# An antibody Fv against a DUF3081 protein

The target is a DUF3081 domain-containing protein from Alteromonadales. Its binding site spans one face of a helix, several strands and the adjoining loops, which carry acidic and aromatic side chains.

Target sequence: MKNEIDIHRALKVFNKVTQYGEKRALEDGHHGHDYWLCGISAQTDHDGYTITLADAQVSLTVFFHNKYQFDYPTNDALDNFLRRFSDVENYQAA

Starting Fv: VH: EVQLVESGAEVKKPGSSVKVSCKASGDTFRNFIISWVRQAPGQGLEWMGGILPIYGTTNYAQKFQGRVTITADESTSTAYMELSSLRSEDTAVYYCARVPTLALYLLDDDSSAVVWGQGTTVTVSS VL: QSALTQPASVSGSLGQSVTISCTGSSSFIEESIGFSWYQQHPGKAPNLMIYDSNRASGVSNRFSGSKSGNTASLTISGLQAEDEADYYCSSATRGLRLVFGGGTKLTVL

Here is the predicted structure of the unmutated complex.
Amino acid sequence: MKNEIDIHRALKVFNKVTQYGEKRALEDGHHGHDYWLCGISAQTDHDGYTITLADAQVSLTVFFHNKYQFDYPTNDALDNFLRRFSDVENYQAA
Amino acid sequence: EVQLVESGAEVKKPGSSVKVSCKASGDTFRNFIISWVRQAPGQGLEWMGGILPIYGTTNYAQKFQGRVTITADESTSTAYMELSSLRSEDTAVYYCARVPTLALYLLDDDSSAVVWGQGTTVTVSS
Amino acid sequence: QSALTQPASVSGSLGQSVTISCTGSSSFIEESIGFSWYQQHPGKAPNLMIYDSNRASGVSNRFSGSKSGNTASLTISGLQAEDEADYYCSSATRGLRLVFGGGTKLTVL
Repeated sequence: MKNEIDIHRALKVFNKVTQYGEKRALEDGHHGHDYWLCGISAQTDHDGYTITLADAQVSLTVFFHNKYQFDYPTNDALDNFLRRFSDVENYQAA
Repeated sequence: EVQLVESGAEVKKPGSSVKVSCKASGDTFRNFIISWVRQAPGQGLEWMGGILPIYGTTNYAQKFQGRVTITADESTSTAYMELSSLRSEDTAVYYCARVPTLALYLLDDDSSAVVWGQGTTVTVSS
Repeated sequence: QSALTQPASVSGSLGQSVTISCTGSSSFIEESIGFSWYQQHPGKAPNLMIYDSNRASGVSNRFSGSKSGNTASLTISGLQAEDEADYYCSSATRGLRLVFGGGTKLTVL
């Protein structure tokens, strides 16, 4: 299954996107905005317990108690999403 | 290291309001919850409410609903707690605390630790 | 009427070990992210000792934390006079809440 992921890796990416990413207005969402970095968007639910990382085709939701769920149309879309994860991991704030 | 510095002690009359500030030093304010906790003389620790500054989300303990307002200013890394209609039983030390969100807690490192301000003594007397 | 229950007091002799318990209901624990332990001396702010299984920076290895089911435990080994203090367990939960037990007074005999 290509959809296995290290939750610590996902959380580090989430924190980097919300720390250094661009604040973007959303027409719909829990907060009216998200954060975007290197093609990955980051959002939470209302109290920050469920987090979502997404690109145009793929979303990864991390739930409380170390559970997660991917939603993706194809393995190629998932591969592209994971490449964008690497771009975030390599991002250096100037 | 992260420090939370609260504003100075206050003496207030019944019926007035107090606003306590909590300034975070360091670069970790945005993704944390800022909670306000008080301790009356000889009593335990009592949660009043909190804010998630990145989104401005707030919640308050039922006991303080309607009297407490918690805000945050990301640009100065400062949170505020305002308590109105003060009574003598509101005499307490007021602490701010930086509490990890789920994302930071699951990393299980120093960012998972709760950090406390030094406390602000508020005395309500006639 | 805290969601976290601690004994009101615990005592132990110099050099011995003591354990302080902190118990929450199943429904509370399901919404909480973990347990922390604080030491508080009179007139001082609470001092973080343990967060889950980790000791806070600068805390002696005489302090350890563990969890089984709905109960967290703080164990203090090699009791010293300075360990006499109030001890609070705490957990962060959904809704931005930070919940405390009622506190345990540790007396060193």

All structures and binding effects described here come from structure prediction, with none measured at the bench. Numbering runs sequentially along each chain and follows no antibody scheme. Binder residues are marked VH or VL, and unmarked residues belong to the target.

At the start, CDR-H1 and CDR-H3 lie along the target helix from His8 to Gln19, while CDR-H2 meets His33, Tyr35 and Thr44. CDR-L3 faces the loop bearing Asp45, Asp47 and Tyr49, and CDR-L1 touches Phe64. Each candidate is made from the current lead, the best design so far, and compared with it.

## CDR-H3 and CDR-L3

With VH Leu104Lys, predicted affinity increases. Both side chains rest against Asn15 on the helix, and VH Asn31 gains a hydrogen bond to that residue's backbone. Lysine keeps a hydrocarbon stem but ends in a charged amine, which may suit this polar neighbour better than leucine does. The substitution is carried forward.

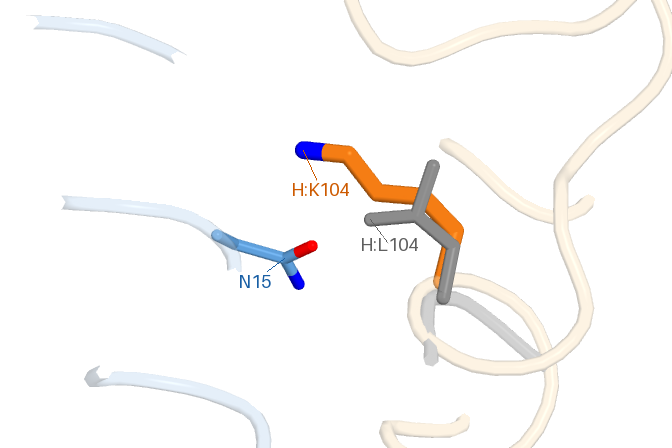
VH Leu104Lys beside Asn15, with the old side chain in gray, the new one in orange and the target in blue. Dashes in these pictures mark polar contacts in a single prediction; the text counts only contacts that most of the models share.

VL Thr93Ala is predicted to be harmful and is dropped. Either residue only grazes Tyr49, so direct contacts explain little, although the bond from VH Asn31 to the Asn15 backbone disappears. Threonine may help hold CDR-L3 in shape.

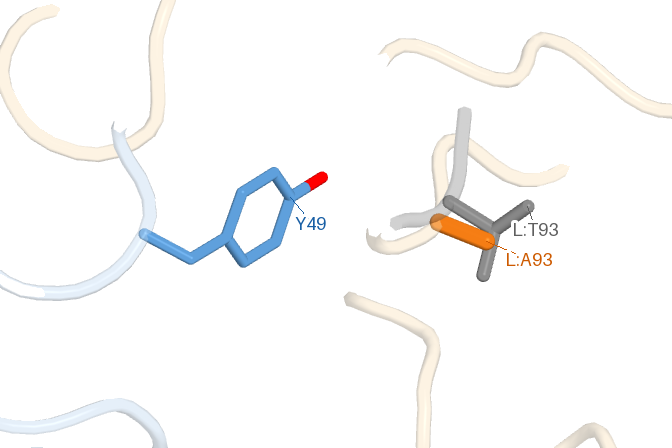
VL Thr93Ala beside target Tyr49.

VH Leu102Ala leaves computed binding about the same. Leucine lies against Tyr49 and Phe64, whereas alanine reaches only Tyr49. Hydrogen bonds from VH Asn31 to Asn15 and from the VL Glu31 backbone to Tyr49 are also lost. These contacts appear dispensable here, but with nothing gained, the current lead keeps leucine.

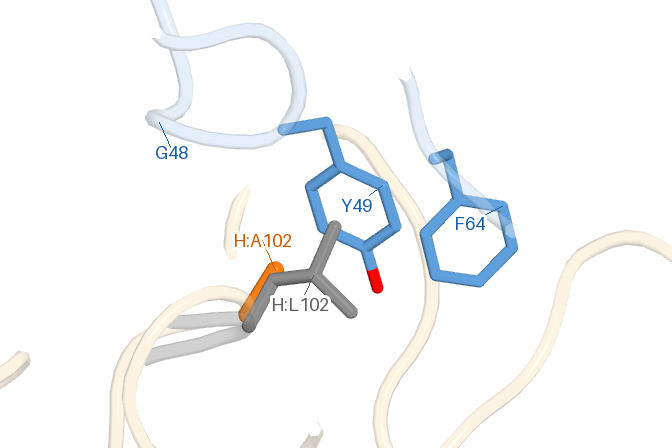
VH Leu102Ala with target Gly48, Tyr49 and Phe64.

VL Arg94Val makes the modelled interaction much weaker. Arginine forms salt bridges with Asp45 and Asp47, leans on Tyr49 and bonds to it through the backbone. Valine offers only nonpolar contact with Tyr49 and Phe64, and the VH Asn31 bond to the Asn15 backbone is lost too. A short, uncharged side chain seems a poor partner for this acidic loop, and arginine stays.

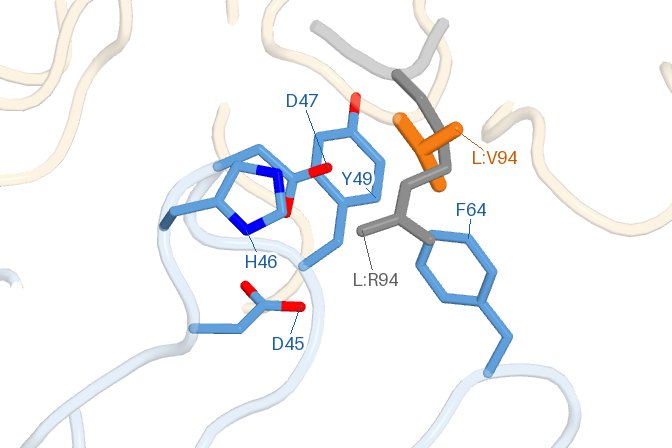
VL Arg94Val with target Asp45, Asp47, Tyr49 and Phe64.

VH Leu102Trp is predicted to be tolerated, without benefit. The indole gives up Tyr49, keeps Phe64 and reaches Leu11, Ile51, Val62 and Phe63. Since alanine, leucine and tryptophan fare alike, covering more of this hydrophobic patch does not appear to be enough to improve the design. Leucine is retained.

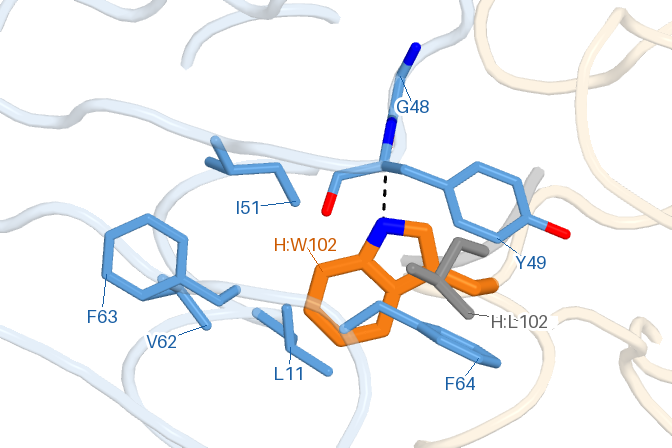
VH Leu102Trp among target Leu11, Tyr49, Ile51, Val62, Phe63 and Phe64.

With VL Arg94Ile, predicted affinity decreases sharply, and the candidate is set aside. Like valine, isoleucine touches Tyr49 and Phe64 while forfeiting the salt bridges and the same hydrogen bonds. Its extra carbon evidently cannot compensate. Both replacements are uncharged and branch close to the backbone, so charge, shape or both could be responsible.

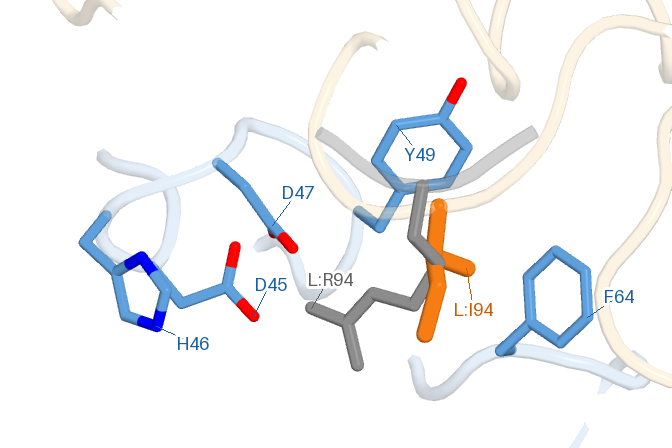
VL Arg94Ile with target Asp45, Asp47, Tyr49 and Phe64.

## CDR-H1 and CDR-H2

VH Asn31Tyr is predicted to be very damaging. Asparagine hydrogen-bonds to Thr18, Gln19 and the Asn15 backbone. Tyrosine bonds to Asn15 and Thr18 and reaches Phe14, but loses Gln19. Nearby contacts shift as well: VH Lys104 no longer rests on Asn15 and VH Leu107 leaves His8, while VH Leu102 picks up Thr50 and Val62. The bulky ring probably disturbs the close fit along the helix, and asparagine stays.

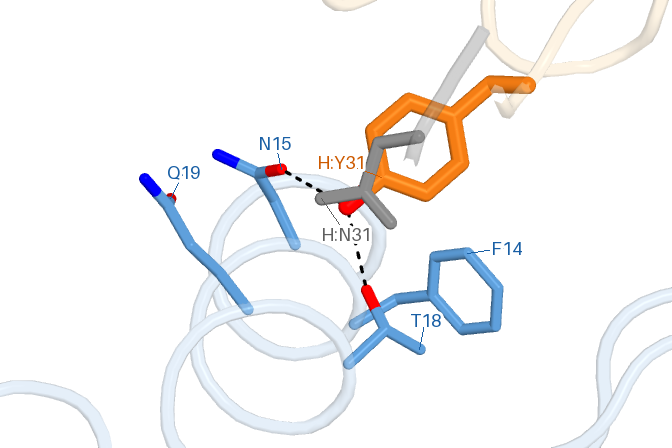
VH Asn31Tyr with target Phe14, Asn15, Thr18 and Gln19.

Computed binding goes up with VH Pro53Leu. Neither residue makes lasting contact with the target, but nearby VH Tyr55 gains a hydrogen bond to the Thr44 backbone. Proline restricts backbone geometry, so replacing it may let CDR-H2 settle against the strand. This candidate becomes the current lead.

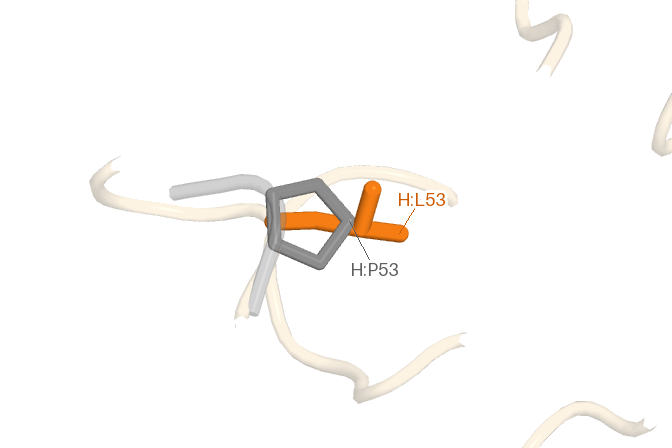
VH Pro53Leu, with no target residue near enough to be drawn.

## CDR-L1 and CDR-H3

VL Gly34Tyr leaves predicted affinity essentially unchanged. Glycine has no consistent partner on the target, whereas the tyrosine ring meets Phe64. Elsewhere, VH Ile33 reaches Tyr49, and VH Leu52 and VH Thr101 reach Gly48. However, VH Arg30 loses its hydrogen bonds to the backbones of Gln19 and Gly21, as does VH Asn31 to that of Asn15. Gains and losses may cancel, and the current lead is unchanged.

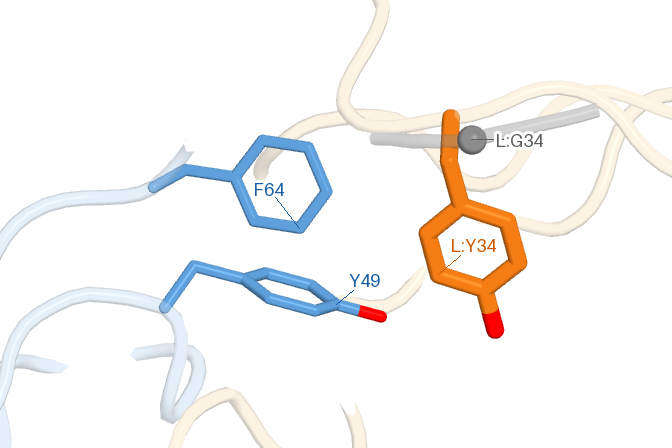
VL Gly34Tyr with target Tyr49 and Phe64, the old binder overlaid on the new pose.

The modelled interaction gets stronger with VH Leu106Gly, which is kept. Leucine sits against Leu11, while glycine only brushes His8 and Leu11, so local contact does not explain the gain. VH Arg30 trades its bonds to the Gln19 and Gly21 backbones for one to Tyr35, VH Asn31 switches from the backbone of Asn15 to its side chain, and VH Leu52 meets Gly48. A less bulky, more flexible CDR-H3 may allow the Fv to reseat.

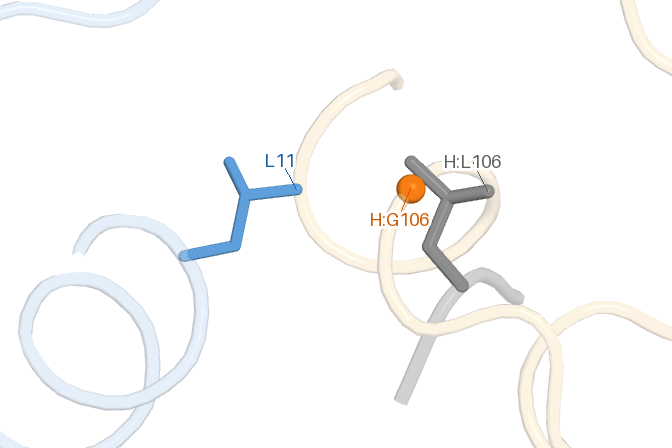
VH Leu106Gly beside target Leu11.

On this background, VL Gly34Tyr is predicted to be advantageous and joins the current lead. Tyrosine again supplies the Phe64 contact that glycine lacks. VH Arg30 gains contact with Thr18, VH Ile33 with Tyr49 and VH Leu102 with Ile51. Hydrogen bonds from VH Thr57 to His46 and VL Glu30 to His65 disappear, and VL Arg94 leaves Tyr49. Only VH Leu106Gly separates this candidate from the earlier tyrosine one, which suggests that the ring's value depends on how CDR-H3 sits.

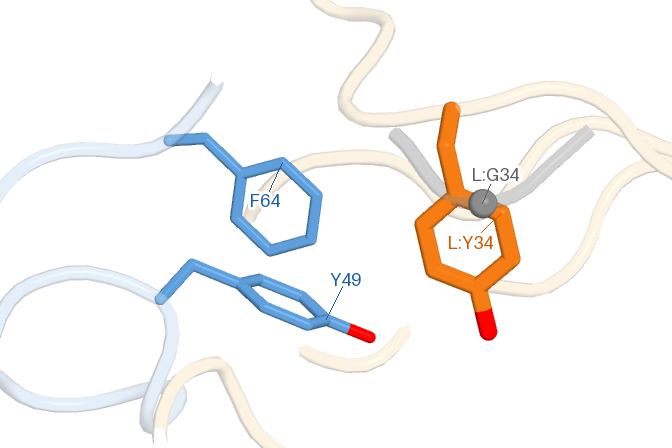
VL Gly34Tyr near target Tyr49 and Phe64, with the old binder superimposed on the new pose.

## Contacts with the acidic loop and the helix

VL Leu96Thr is predicted to be harmless but brings no gain, and is not adopted. Threonine lies against Asp47 just as leucine does. The VL Thr93 backbone gains a hydrogen bond to Tyr49 while VH Ile33 loses touch with that residue, apparently an even trade.

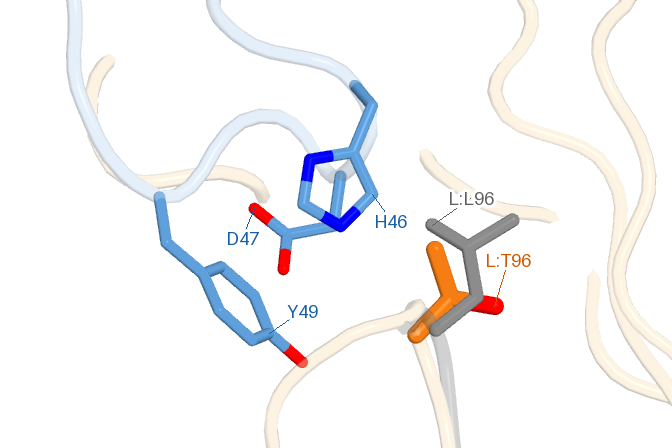
VL Leu96Thr with target His46, Asp47 and Tyr49.

With VL Arg94Lys, computed binding holds about level. The salt bridges to Asp45 and Asp47 disappear, and lysine only skims Asp47 and Tyr49. New backbone hydrogen bonds from VL Thr93 to Tyr49 and VL Leu96 to Asp47 may compensate, while VH Leu102 gains Thr50 and VH Ile33 loses Tyr49. A positive charge or a long, flexible side chain may thus matter more than the salt bridges themselves, although valine and isoleucine were tried on an earlier lead. Arginine is retained.

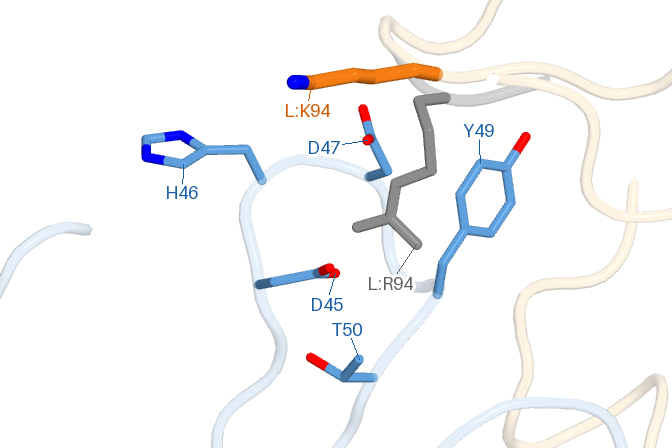
VL Arg94Lys with target Asp45, Asp47, Tyr49 and Thr50.

VH Thr28Gly makes little difference to the modelled interaction. Threonine touches Gln19 and glycine does not, with no other contacts changing. This contact at the end of the helix seems to contribute little, and the current lead stands.

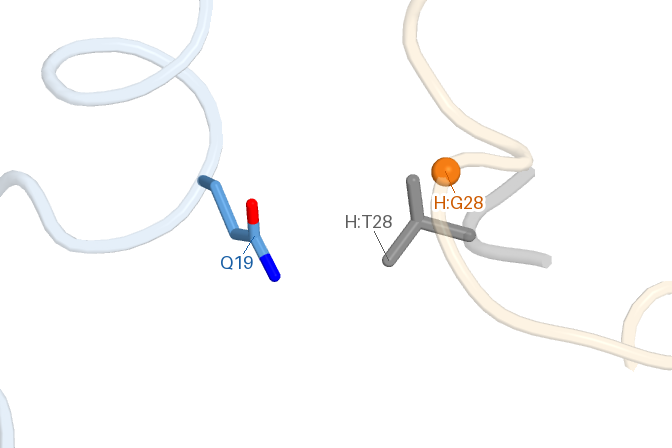
VH Thr28Gly beside target Gln19.

VL Leu96Tyr is predicted to be tolerated, with no advantage, and is not carried forward. The ring takes over leucine's contact with Asp47. As with threonine, VL Thr93 bonds to Tyr49 and VH Ile33 leaves it, and here VH Leu102 also reaches Thr50. There appears to be room for bulk but no reward for it.

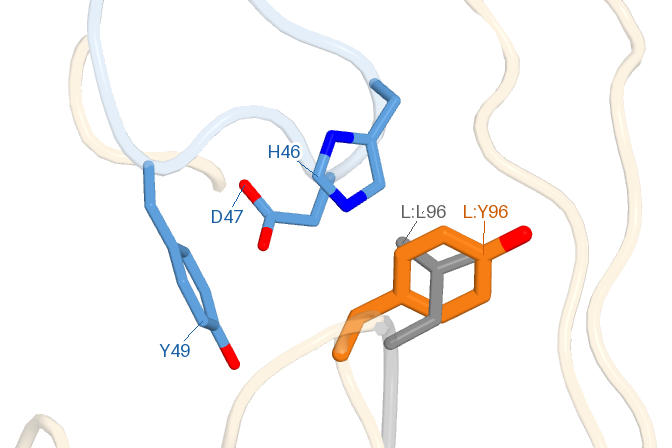
VL Leu96Tyr with target His46, Asp47 and Tyr49.

Predicted affinity stays about the same with VL Leu96Ile, so leucine remains. The Asp47 contact persists and no others shift. Small polar, aromatic and aliphatic side chains all serve here, which points to an undemanding contact.

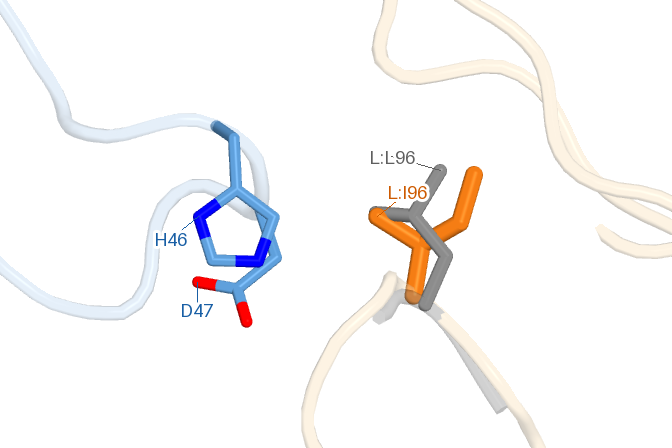
VL Leu96Ile with target His46 and Asp47.

With VH Ala103Leu, computed binding goes down steeply, and alanine stays. Alanine fits against Phe14 while its backbone hydrogen-bonds to Asn15. Leucine keeps Phe14 but loses that bond. VH Lys104 also loses its hold on Asn15, and the VH Leu107 backbone loses its bond to His8. The larger side chain probably pushes this stretch of CDR-H3 away from the helix.

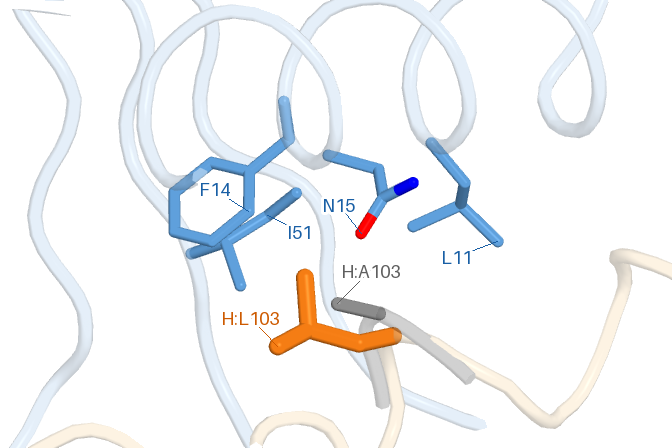
VH Ala103Leu with target Leu11, Phe14, Asn15 and Ile51.

## The whole interface

The best design in the series is VH Pro53Leu + VH Leu104Lys + VH Leu106Gly + VL Gly34Tyr. Its modelled interaction is much stronger than that of the starting Fv, and its interface is predicted with confidence.

Final Fv: VH: EVQLVESGAEVKKPGSSVKVSCKASGDTFRNFIISWVRQAPGQGLEWMGGILLIYGTTNYAQKFQGRVTITADESTSTAYMELSSLRSEDTAVYYCARVPTLAKYGLDDDSSAVVWGQGTTVTVSS VL: QSALTQPASVSGSLGQSVTISCTGSSSFIEESIYFSWYQQHPGKAPNLMIYDSNRASGVSNRFSGSKSGNTASLTISGLQAEDEADYYCSSATRGLRLVFGGGTKLTVL

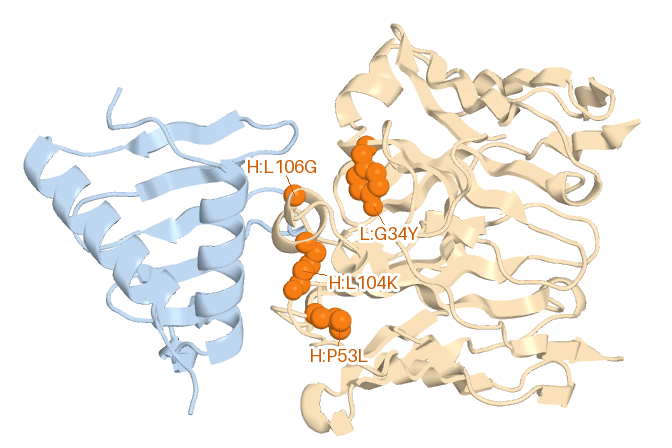
The final complex, with the target in pale blue, the binder in pale orange and the side chains that differ from the start as orange spheres.

Along the target helix, the predictions favor a close fit with hydrogen bonds: compact, polar VH Asn31 at Asn15 and Thr18, small VH Ala103 against Phe14, and lysine over leucine at VH 104. At the acidic loop they favor a long, positively charged residue at VL 94, with threonine over alanine at VL 93. Leucine at VH 53 and glycine at VH 106 are preferred, probably for their effect on loop shape. Once that glycine is present, so is a tyrosine at VL 34 against Phe64.

VH 28, VH 102 and VL 96 accept every replacement tried, without predicted gain, so added contact alone is a poor guide. The changes the predictions penalize most are extra bulk at VH 31 or VH 103 and a branched hydrophobic residue at VL 94.